The target is a bacterial tRNA synthetase RNA-binding protein.

Target sequence: MENNTETVRLDKWLWAARFFKTRSLATQAVNGGKVHANGNRCKAAHNVVVGDRLVIGIGPAEFHITVLALSRFRRPASEARLLYVETEESMKAREQQRELKRLSNAGFSGPAKKPGKRDRRKILSFTRKDEEE

Starting binder sequence: MSYAEQFLSIETWDEFQAFRFDVTDEIAARIRRRRGLPPSDDDDDDEADRAIRNRIAAEFDRRLLGWYFNPGAFDEQELARFIERYLRRQ

The predicted pose of the binder on its target:
């Protein structure tokens, strides 16, 4: 099962693997330096091969994955997840980043932006890093 | 359930990705119906559909990703404004 002659561009593969909603957005991310293949910045036209190690930047997150299969078609998420494997460290780092932000917001009534409490009194302390609790 | 309620229930990246893409699909479908365009059946070929989805995703991705990684900054009114911009109330 070798299909290297039916090359798949990096931008199309990223779209097929559901890292980006559209191929155009995947192209923009690659051209903007958000995607590296095997340690190097690459072009959107880079031909993906099984075994490629990709680092994909989406917002503040990085996804460290290894390509397991190629596809030219965007399939449901459960099938798209079969195209790659993400490192455990990558997944944990993303979850830890989110949890750290939740803790730093603990004294801030974010959802209470609609009415209610005096959120101004917390604004000045929002950026500090020490935990009073 | 509203989009705001769905967003606030998100716990995992997979749930966030599903929400992120579902919102984009819904908005794009409504725009196509309003413009009299047929529903999109293809994955990557209709230039009008791609333009619609690219604009929606570009404007939403930064906001949604920022809120996913900083849920305390979530602004329900801002989410509603983004959605209405593309759906246009009367």
């Amino acid at each position: 099962m070798e299909n290297n002659t039916e090359t798949v561009r990096l931008d199309k593969w990223l779209w097929a693997a559901r890292f980006f909603k559209t191929r155009s957005l995947a192209t923009q991310a690659v051209n903007g330096g958000k995607v590296h293949a095997n340690g190097n910045r690459c072009k959107a036209a880079h031909n993906v091969v099984v075994g490629d190690r990709l680092v994909i930047g989406i917002g503040p997150a990085e996804f460290h994955i290894t390509v397991l299969a190629l596809s030219r078609f965007r399939r449901p998420a459960s099938e798209a997840r079969l195209l790659y494997v993400e490192t455990e460290e990558s997944m944990k780092a993303r979850e830890q980043q989110r949890e750290l932000k939740r803790l730093s917001n603990a004294g801030f009534s974010g959802p209470a932006k609609k009415p209610g409490k005096r959120d101004r009194r917390k604004i000045l302390s929002f950026t500090r890093k020490d935990e009073e609790e | 359930m509203s989009y705001a309620e769905q967003f606030l229930s998100i716990e995992t990246w997979d749930e966030f990705q599903a929400f992120r893409f579902d919102v984009t699909d819904e908005i794009a479908a409504r725009i196509r119906r309003r413009r009299g365009l047929p529903p999109s059946d293809d994955d990557d070929d209709d230039e009008a559909d791609r333009a619609i989805r690219n604009r929606i995703a570009a404007e939403f991705d930064r906001r949604l990703l920022g809120w996913y990684f900083n849920p305390g900054a979530f602004d329900e009114q801002e989410l509603a404004r983004f959605i209405e911009r593309y759906l246009r109330r009367q």

Every structure and binding change described here is a computational prediction, not an experimental observation.

The first mutant, I10P/N54R/A57P/F69M, has weaker predicted binding than the starting binder. I10 lies in a loop and the other positions in helix 3, where proline could disrupt backbone hydrogen bonding. The model places neither binder reliably on the target, so contacts cannot explain the difference.

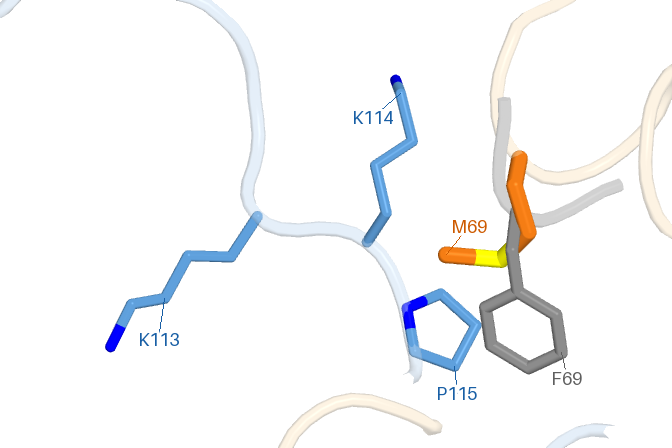
F69M near target K113, K114 and P115, with the earlier binder overlaid on the mutant's pose (old side chain gray, new one orange, target residues blue). These views use one predicted model apiece and draw its polar contacts as dashes; only those that persist from model to model count as bonds in the text.

I10L/D61Y/F69Y/G72S is expected to hurt. It adds aromatic bulk and a hydroxyl to helix 3 and replaces a flexible loop glycine, but the placement remains too uncertain to interpret.

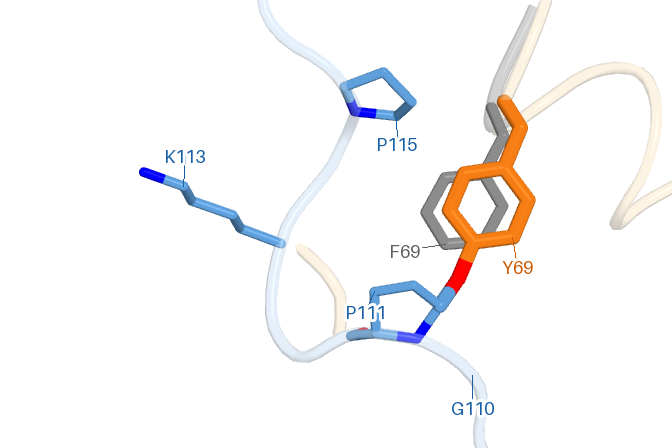
F69Y near target G110, P111, K113 and P115, with the earlier binder overlaid on the mutant's pose.

For Q17G/T24V, the predicted effect is negative. Both substitutions remove polar groups from helix 2, and glycine may also loosen it. With no dependable interface to inspect, the starting binder remains the parent sequence.

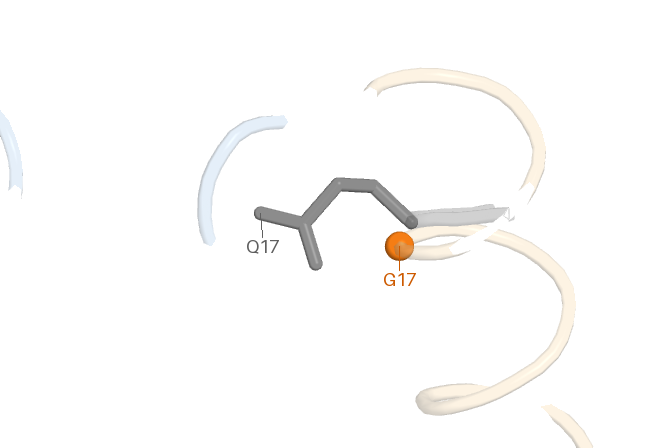
Q17G, with the earlier binder overlaid on the mutant's pose and no target residue near enough to draw.

R53E/N54D is expected to help greatly, and the binder now takes up a well-defined position. In helix 3, E53 rests against target loop residues K21 and T22 and forms a salt bridge with K21, while D54 has no consistent partner. This part of the target is rich in lysine and arginine, so trading a positive charge for two negative ones plausibly turns repulsion into attraction. The substitutions share the credit, and this mutant becomes the parent sequence.

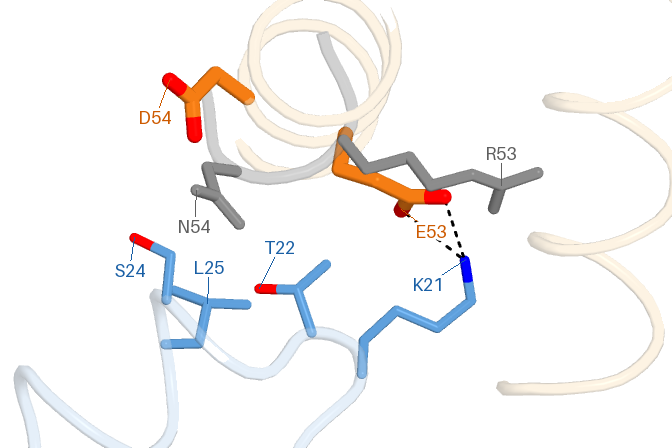
R53E/N54D beside target K21, T22, S24 and L25.

With D43W/F69V, predicted binding is much weaker. Loop residue D43 only grazes target K12, W15 and R72, whereas tryptophan lies against K12, W15 and R23. In helix 3, F69 covers target I58, P60 and A61; the smaller valine keeps P60 and meets K101 instead. The binder moves, and its N70 gains a hydrogen bond to target N105, while its P71 loses both that partner and target K101. The new contacts probably cannot make up for poorer coverage of the nonpolar patch.

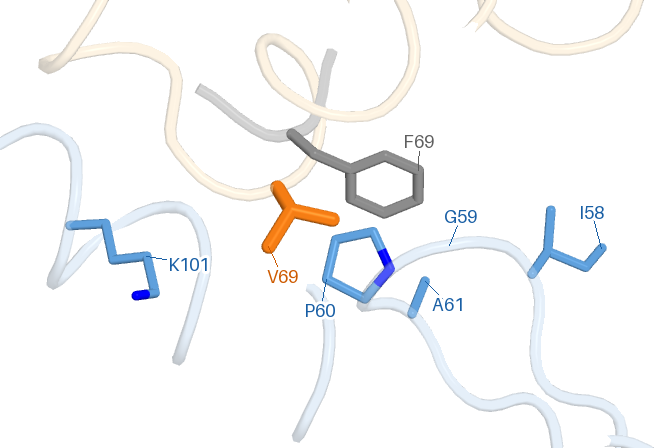
F69V with target I58, G59, P60, A61 and K101.

F21I/F69M is far less likely to bind, by the model. In the parent sequence, F21 of helix 2 sits against target R18, F20 and K21, and F69 against the patch around target P60. A flat ring suits both nonpolar residues and the long stems of arginine and lysine. The replacements are still hydrophobic, yet the binder loses its defined position, suggesting that shape matters at one or both sites.

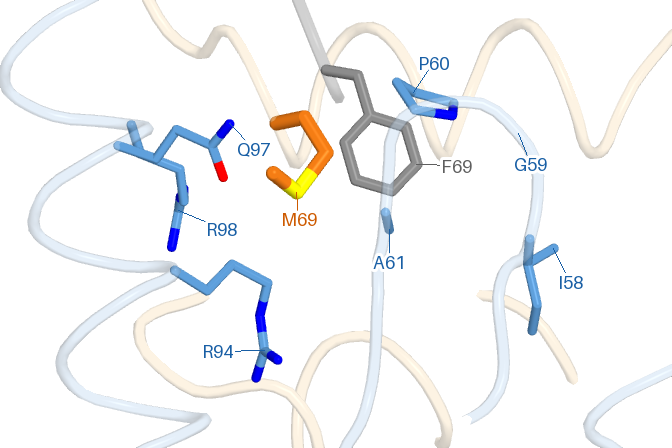
F69M with target I58, G59, P60, A61, R94, Q97 and R98.

D14Y/R20L/D42M/F69V is expected to hurt badly. In helix 2, Y14 touches target R81 but cannot keep the aspartate's salt bridge, and L20 adds only a glancing contact with target K21. Loop position 42 trades contact with target W15 for a backbone-to-backbone hydrogen bond with R74. V69 leaves the nonpolar patch and just brushes target K101. As the binder shifts, its W13 loses target I58, its D25 the bridge to K21, and its P71 the contact with K101. The damage appears spread across the interface.

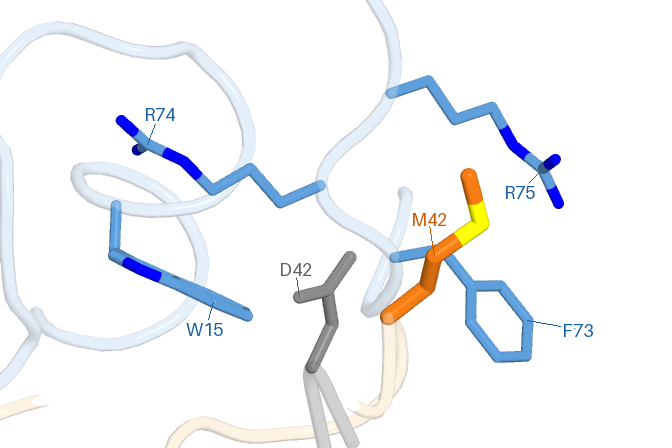
D42M with target W15, F73, R74 and R75.

The predicted effect of W13F/E53M/A73E/L87F is strongly negative, and the model can no longer settle on a placement. W13, in helix 2, normally lies against target strand residues I58 and F63 and helix residue R94, a surface that phenylalanine may be too small to span. M53 also gives up the charge that pairs with target K21. Binder A73 only skims target N105 and L87 has no regular partner, so W13F and E53M are the likelier causes.

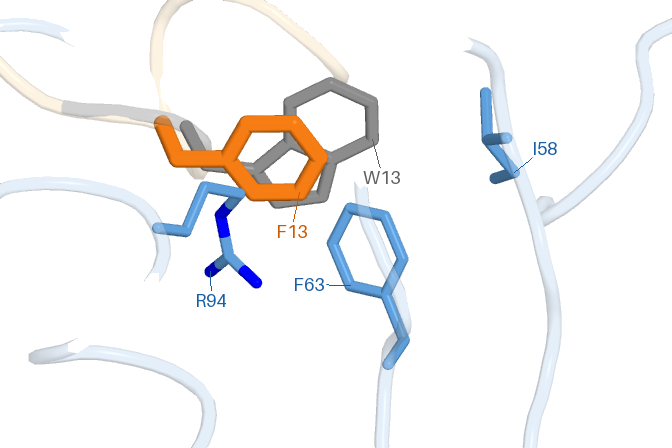
W13F with target I58, F63 and R94, the mutant overlaid on the parent sequence's pose.

D14Q/D25S/E53P/A73K makes predicted binding much weaker and leaves the complex undefined. It removes the acids behind the parent sequence's salt bridges: D14 to target R81, D25 to target R18 and K21, and E53 to target K21. It also puts proline in helix 3 and lysine near a basic target helix. A poorer charge match is a reasonable explanation.

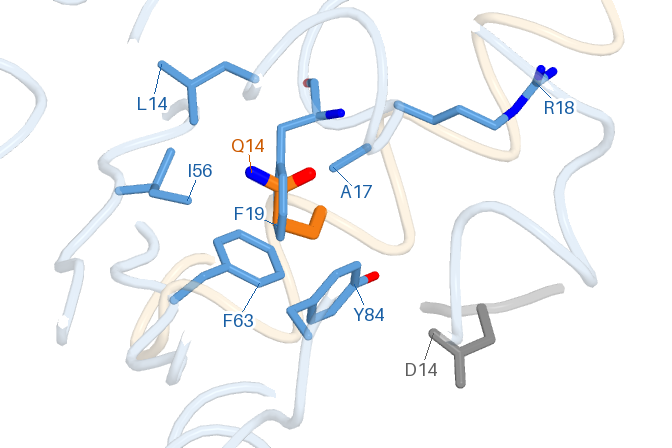
D14Q with target L14, A17, R18, F19, I56, F63 and Y84, the mutant overlaid on the parent sequence's pose.

D14P/F21N/E53K/Y68A is much less likely to bind, by the model, and has no reliable placement. Proline in helix 2 removes the partner of target R81, N21 lacks the ring that meets target R18, F20 and K21, and K53 would face a like charge in K21. Y68, in helix 3, normally lies along target R98 and makes a backbone hydrogen bond with it; alanine offers far less surface. Any of these could contribute.

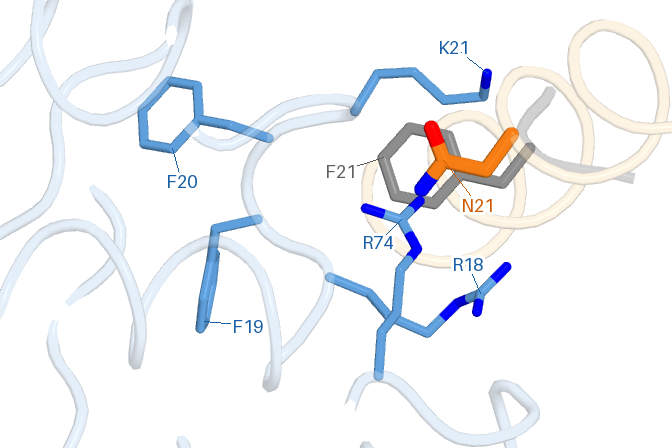
F21N with target R18, F19, F20, K21 and R74, the mutant overlaid on the parent sequence's pose.

For D14E/F16L/T24I/F69A, the predicted effect is again strongly negative, with the interface unresolved. E14 keeps the charge that pairs with target R81, binder F16 has no lasting target contact, and binder T24 only brushes target K21. The clearest loss is the F69 ring over target I58, P60 and A61, although the helix 2 substitutions may matter too.

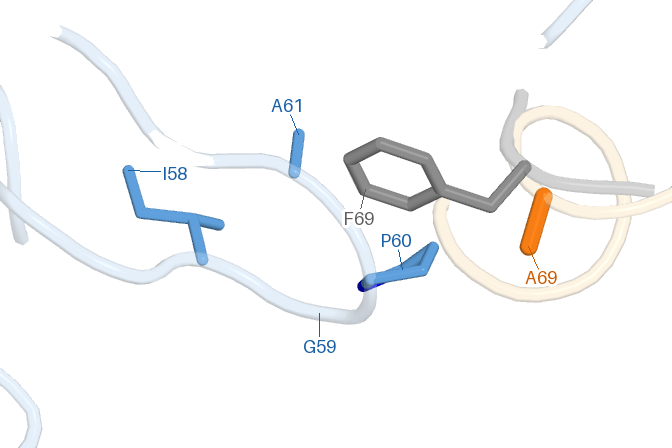
F69A with target I58, G59, P60 and A61, the mutant overlaid on the parent sequence's pose.

D22W/Y68G is expected to hurt greatly, and the binder's position becomes uncertain. D22, in helix 2, has no regular target partner, though replacing it reduces the binder's negative charge. Glycine at 68 removes the ring lying along target R98 and may weaken the helix that presents the backbone hydrogen bond.

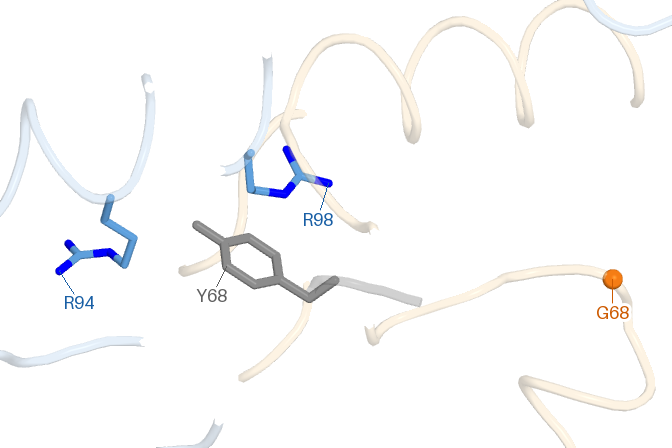
Y68G with target R94 and R98, the mutant overlaid on the parent sequence's pose.

Predicted binding is also far weaker for D25W/Y68R, which the model cannot place with confidence. Tryptophan cannot make D25's salt bridges with target R18 and K21. Arginine restores bulk at 68 but would bring positive charge up to target R98. Small and basic replacements of Y68 alike fare poorly, consistent with a preference for a neutral ring, though none is tested alone.

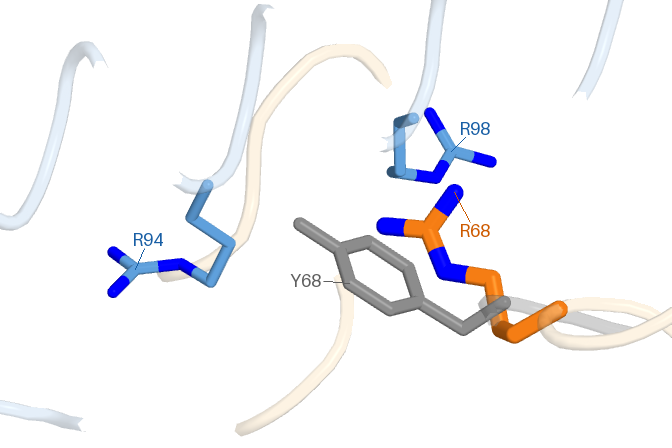
Y68R with target R94 and R98, the mutant overlaid on the parent sequence's pose.

D43L/D45M/P71R/A73F, all in loops, has a large negative predicted effect. Where the originals make only light contact, L43 now meets target F73, M45 meets target W15, and binder F73 meets target N105. However, P71 nestles against target R98, K101 and R102, while R71 keeps the backbone hydrogen bond to N105 but puts a like charge beside R98. The binder shifts and its F69 loses target I58. Repulsion and the lost acids plausibly outweigh the added hydrophobic contact.

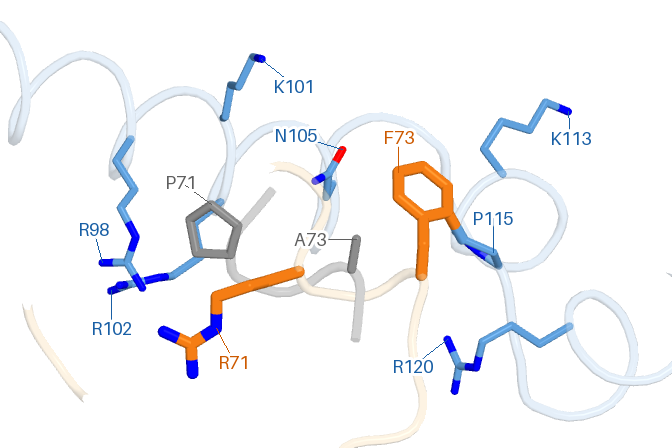
P71R/A73F with target R98, K101, R102, N105, K113, P115 and R120.

D14E/A58R/F60L/F82E gives much stronger predicted binding. In helix 3, A58 has no consistent contact, but arginine reaches a target helix, laying its stem against L25 and hydrogen bonding to Q28. Both partners are neutral, which probably lets this spot accept a positive charge. Binder positions 60 and 82 lack regular contacts before and after, and E14 only grazes target R81, so that salt bridge appears dispensable here.

The binder also resettles: its A57 meets target K21, its L65 meets target I58 and its F69 meets target R94, while E53 leaves target K21 and T22, salt bridge included. R58 is the most visible contributor, but it is not tested separately. This mutant becomes the parent sequence.

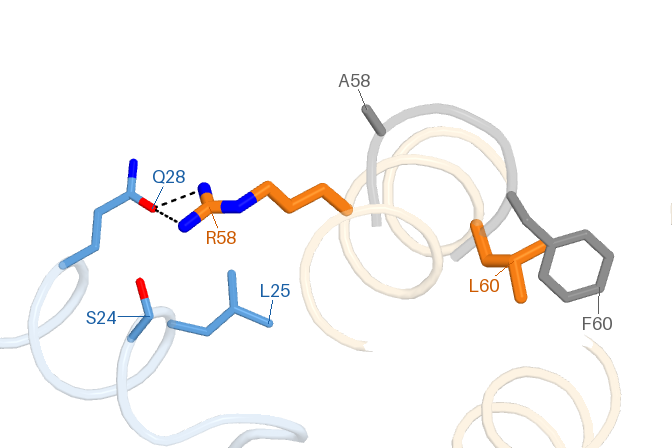
A58R/F60L with target S24, L25 and Q28, the earlier binder overlaid on the mutant's pose.

F21E/G72Q is expected to hurt severely. E21 touches target R18 and forms a salt bridge with it, but loses the ring's contacts with target F20 and K21. In the loop, G72 skims target N105, and glutamine adds only a light touch on R102. The binder moves, so that its E53 regains target T22 while A57, R58 and P71 lose target K21, L25 and R102, respectively. Even on a basic surface, a salt bridge seems a poor exchange for a well-fitted ring.

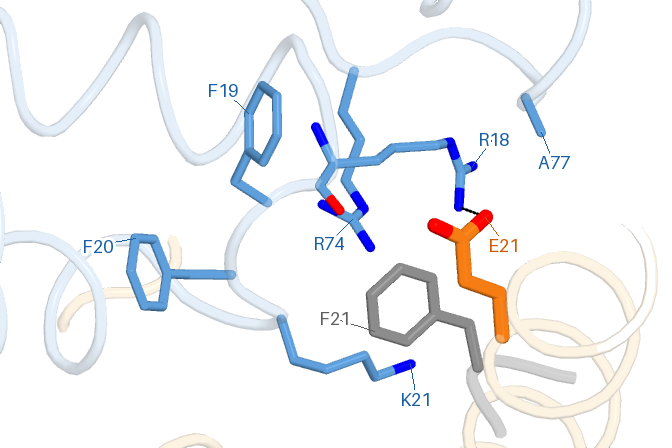
F21E with target R18, F19, F20, K21, R74 and A77.

E14D/F21E/D46E/E78W is far less likely to bind, by the model, and loses its defined placement. E14D restores the original acid near target R81, and neither loop residue D46 nor E78 in helix 4 has a regular target partner. Suspicion again falls on removing the F21 ring from target R18, F20 and K21.

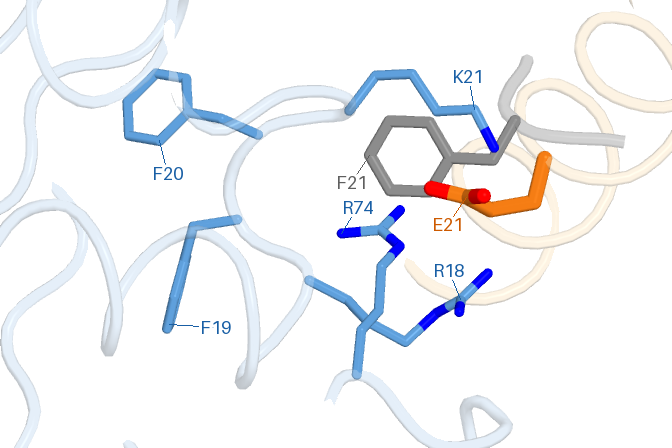
F21E with target R18, F19, F20, K21 and R74, the mutant overlaid on the parent sequence's pose.

With E14R/F21Y/D25E/N70H, predicted binding is much weaker and the interface unresolved. R14 would put a positive charge near target R81. The other substitutions are subtler: Y21 adds a hydroxyl to the ring by target F20, E25 lengthens the acid that pairs with target K21, and H70 alters a loop residue resting on target K101. Either repulsion or a disturbed fit could be responsible.

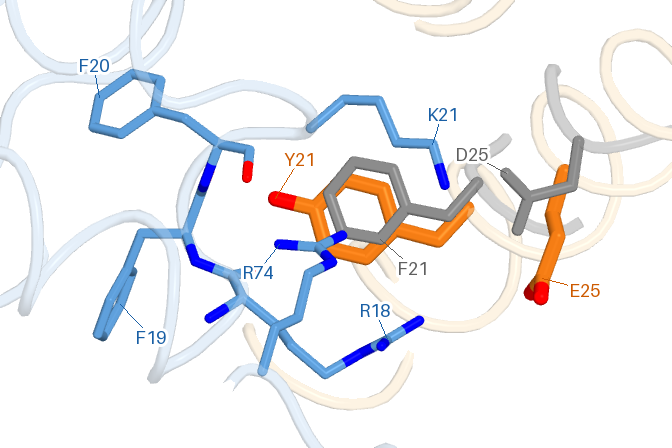
F21Y/D25E with target R18, F19, F20, K21 and R74, the mutant overlaid on the parent sequence's pose.

The best design overall is D14E/R53E/N54D/A58R/F60L/F82E, with a confidently modelled interface and far stronger predicted binding than the starting binder.

Final binder sequence: MSYAEQFLSIETWEEFQAFRFDVTDEIAARIRRRRGLPPSDDDDDDEADRAIEDRIARELDRRLLGWYFNPGAFDEQELAREIERYLRRQ

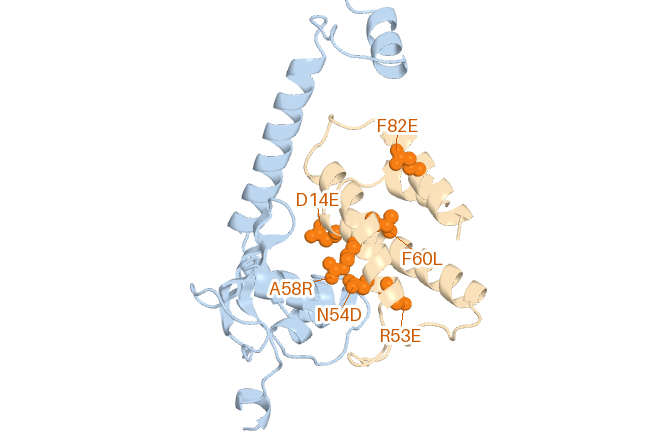
The whole final complex, with the target pale blue, the binder pale orange and side chains that differ from the start as orange spheres.

Against this target, the predictions favor aromatic rings surrounded by well-placed polar and acidic groups. Binder W13 and F69, helped by L65, cover the target surface formed by I58, P60, A61, F63 and R94. Binder F21 fits the R18, F20 and K21 loop, with T24 and A57 also touching K21 and Q17 hydrogen bonding to the R18 backbone. Binder Y68, N70 and P71, all uncharged, follow the target helix from R98 to N105.

Acids suit the basic surroundings. Binder D25 pairs with target K21, D44 pairs with K12 while resting on W15, R72 and F73, and D54 hydrogen bonds to T22 in the final complex. E53 no longer keeps its salt bridge, so any remaining benefit may come from overall charge. A long hydrogen-bond donor at binder position 58 suits the neutral target pair L25 and Q28.

The predictions disfavor replacing the rings at binder positions 13, 21, 68 and 69, exchanging acids for hydrophobic bulk, and putting positive charges near target K21, R81 or R98. Because every mutant combines substitutions, these preferences are inferences, best supported at F21 and F69, where varied replacements repeatedly accompany weaker predicted binding.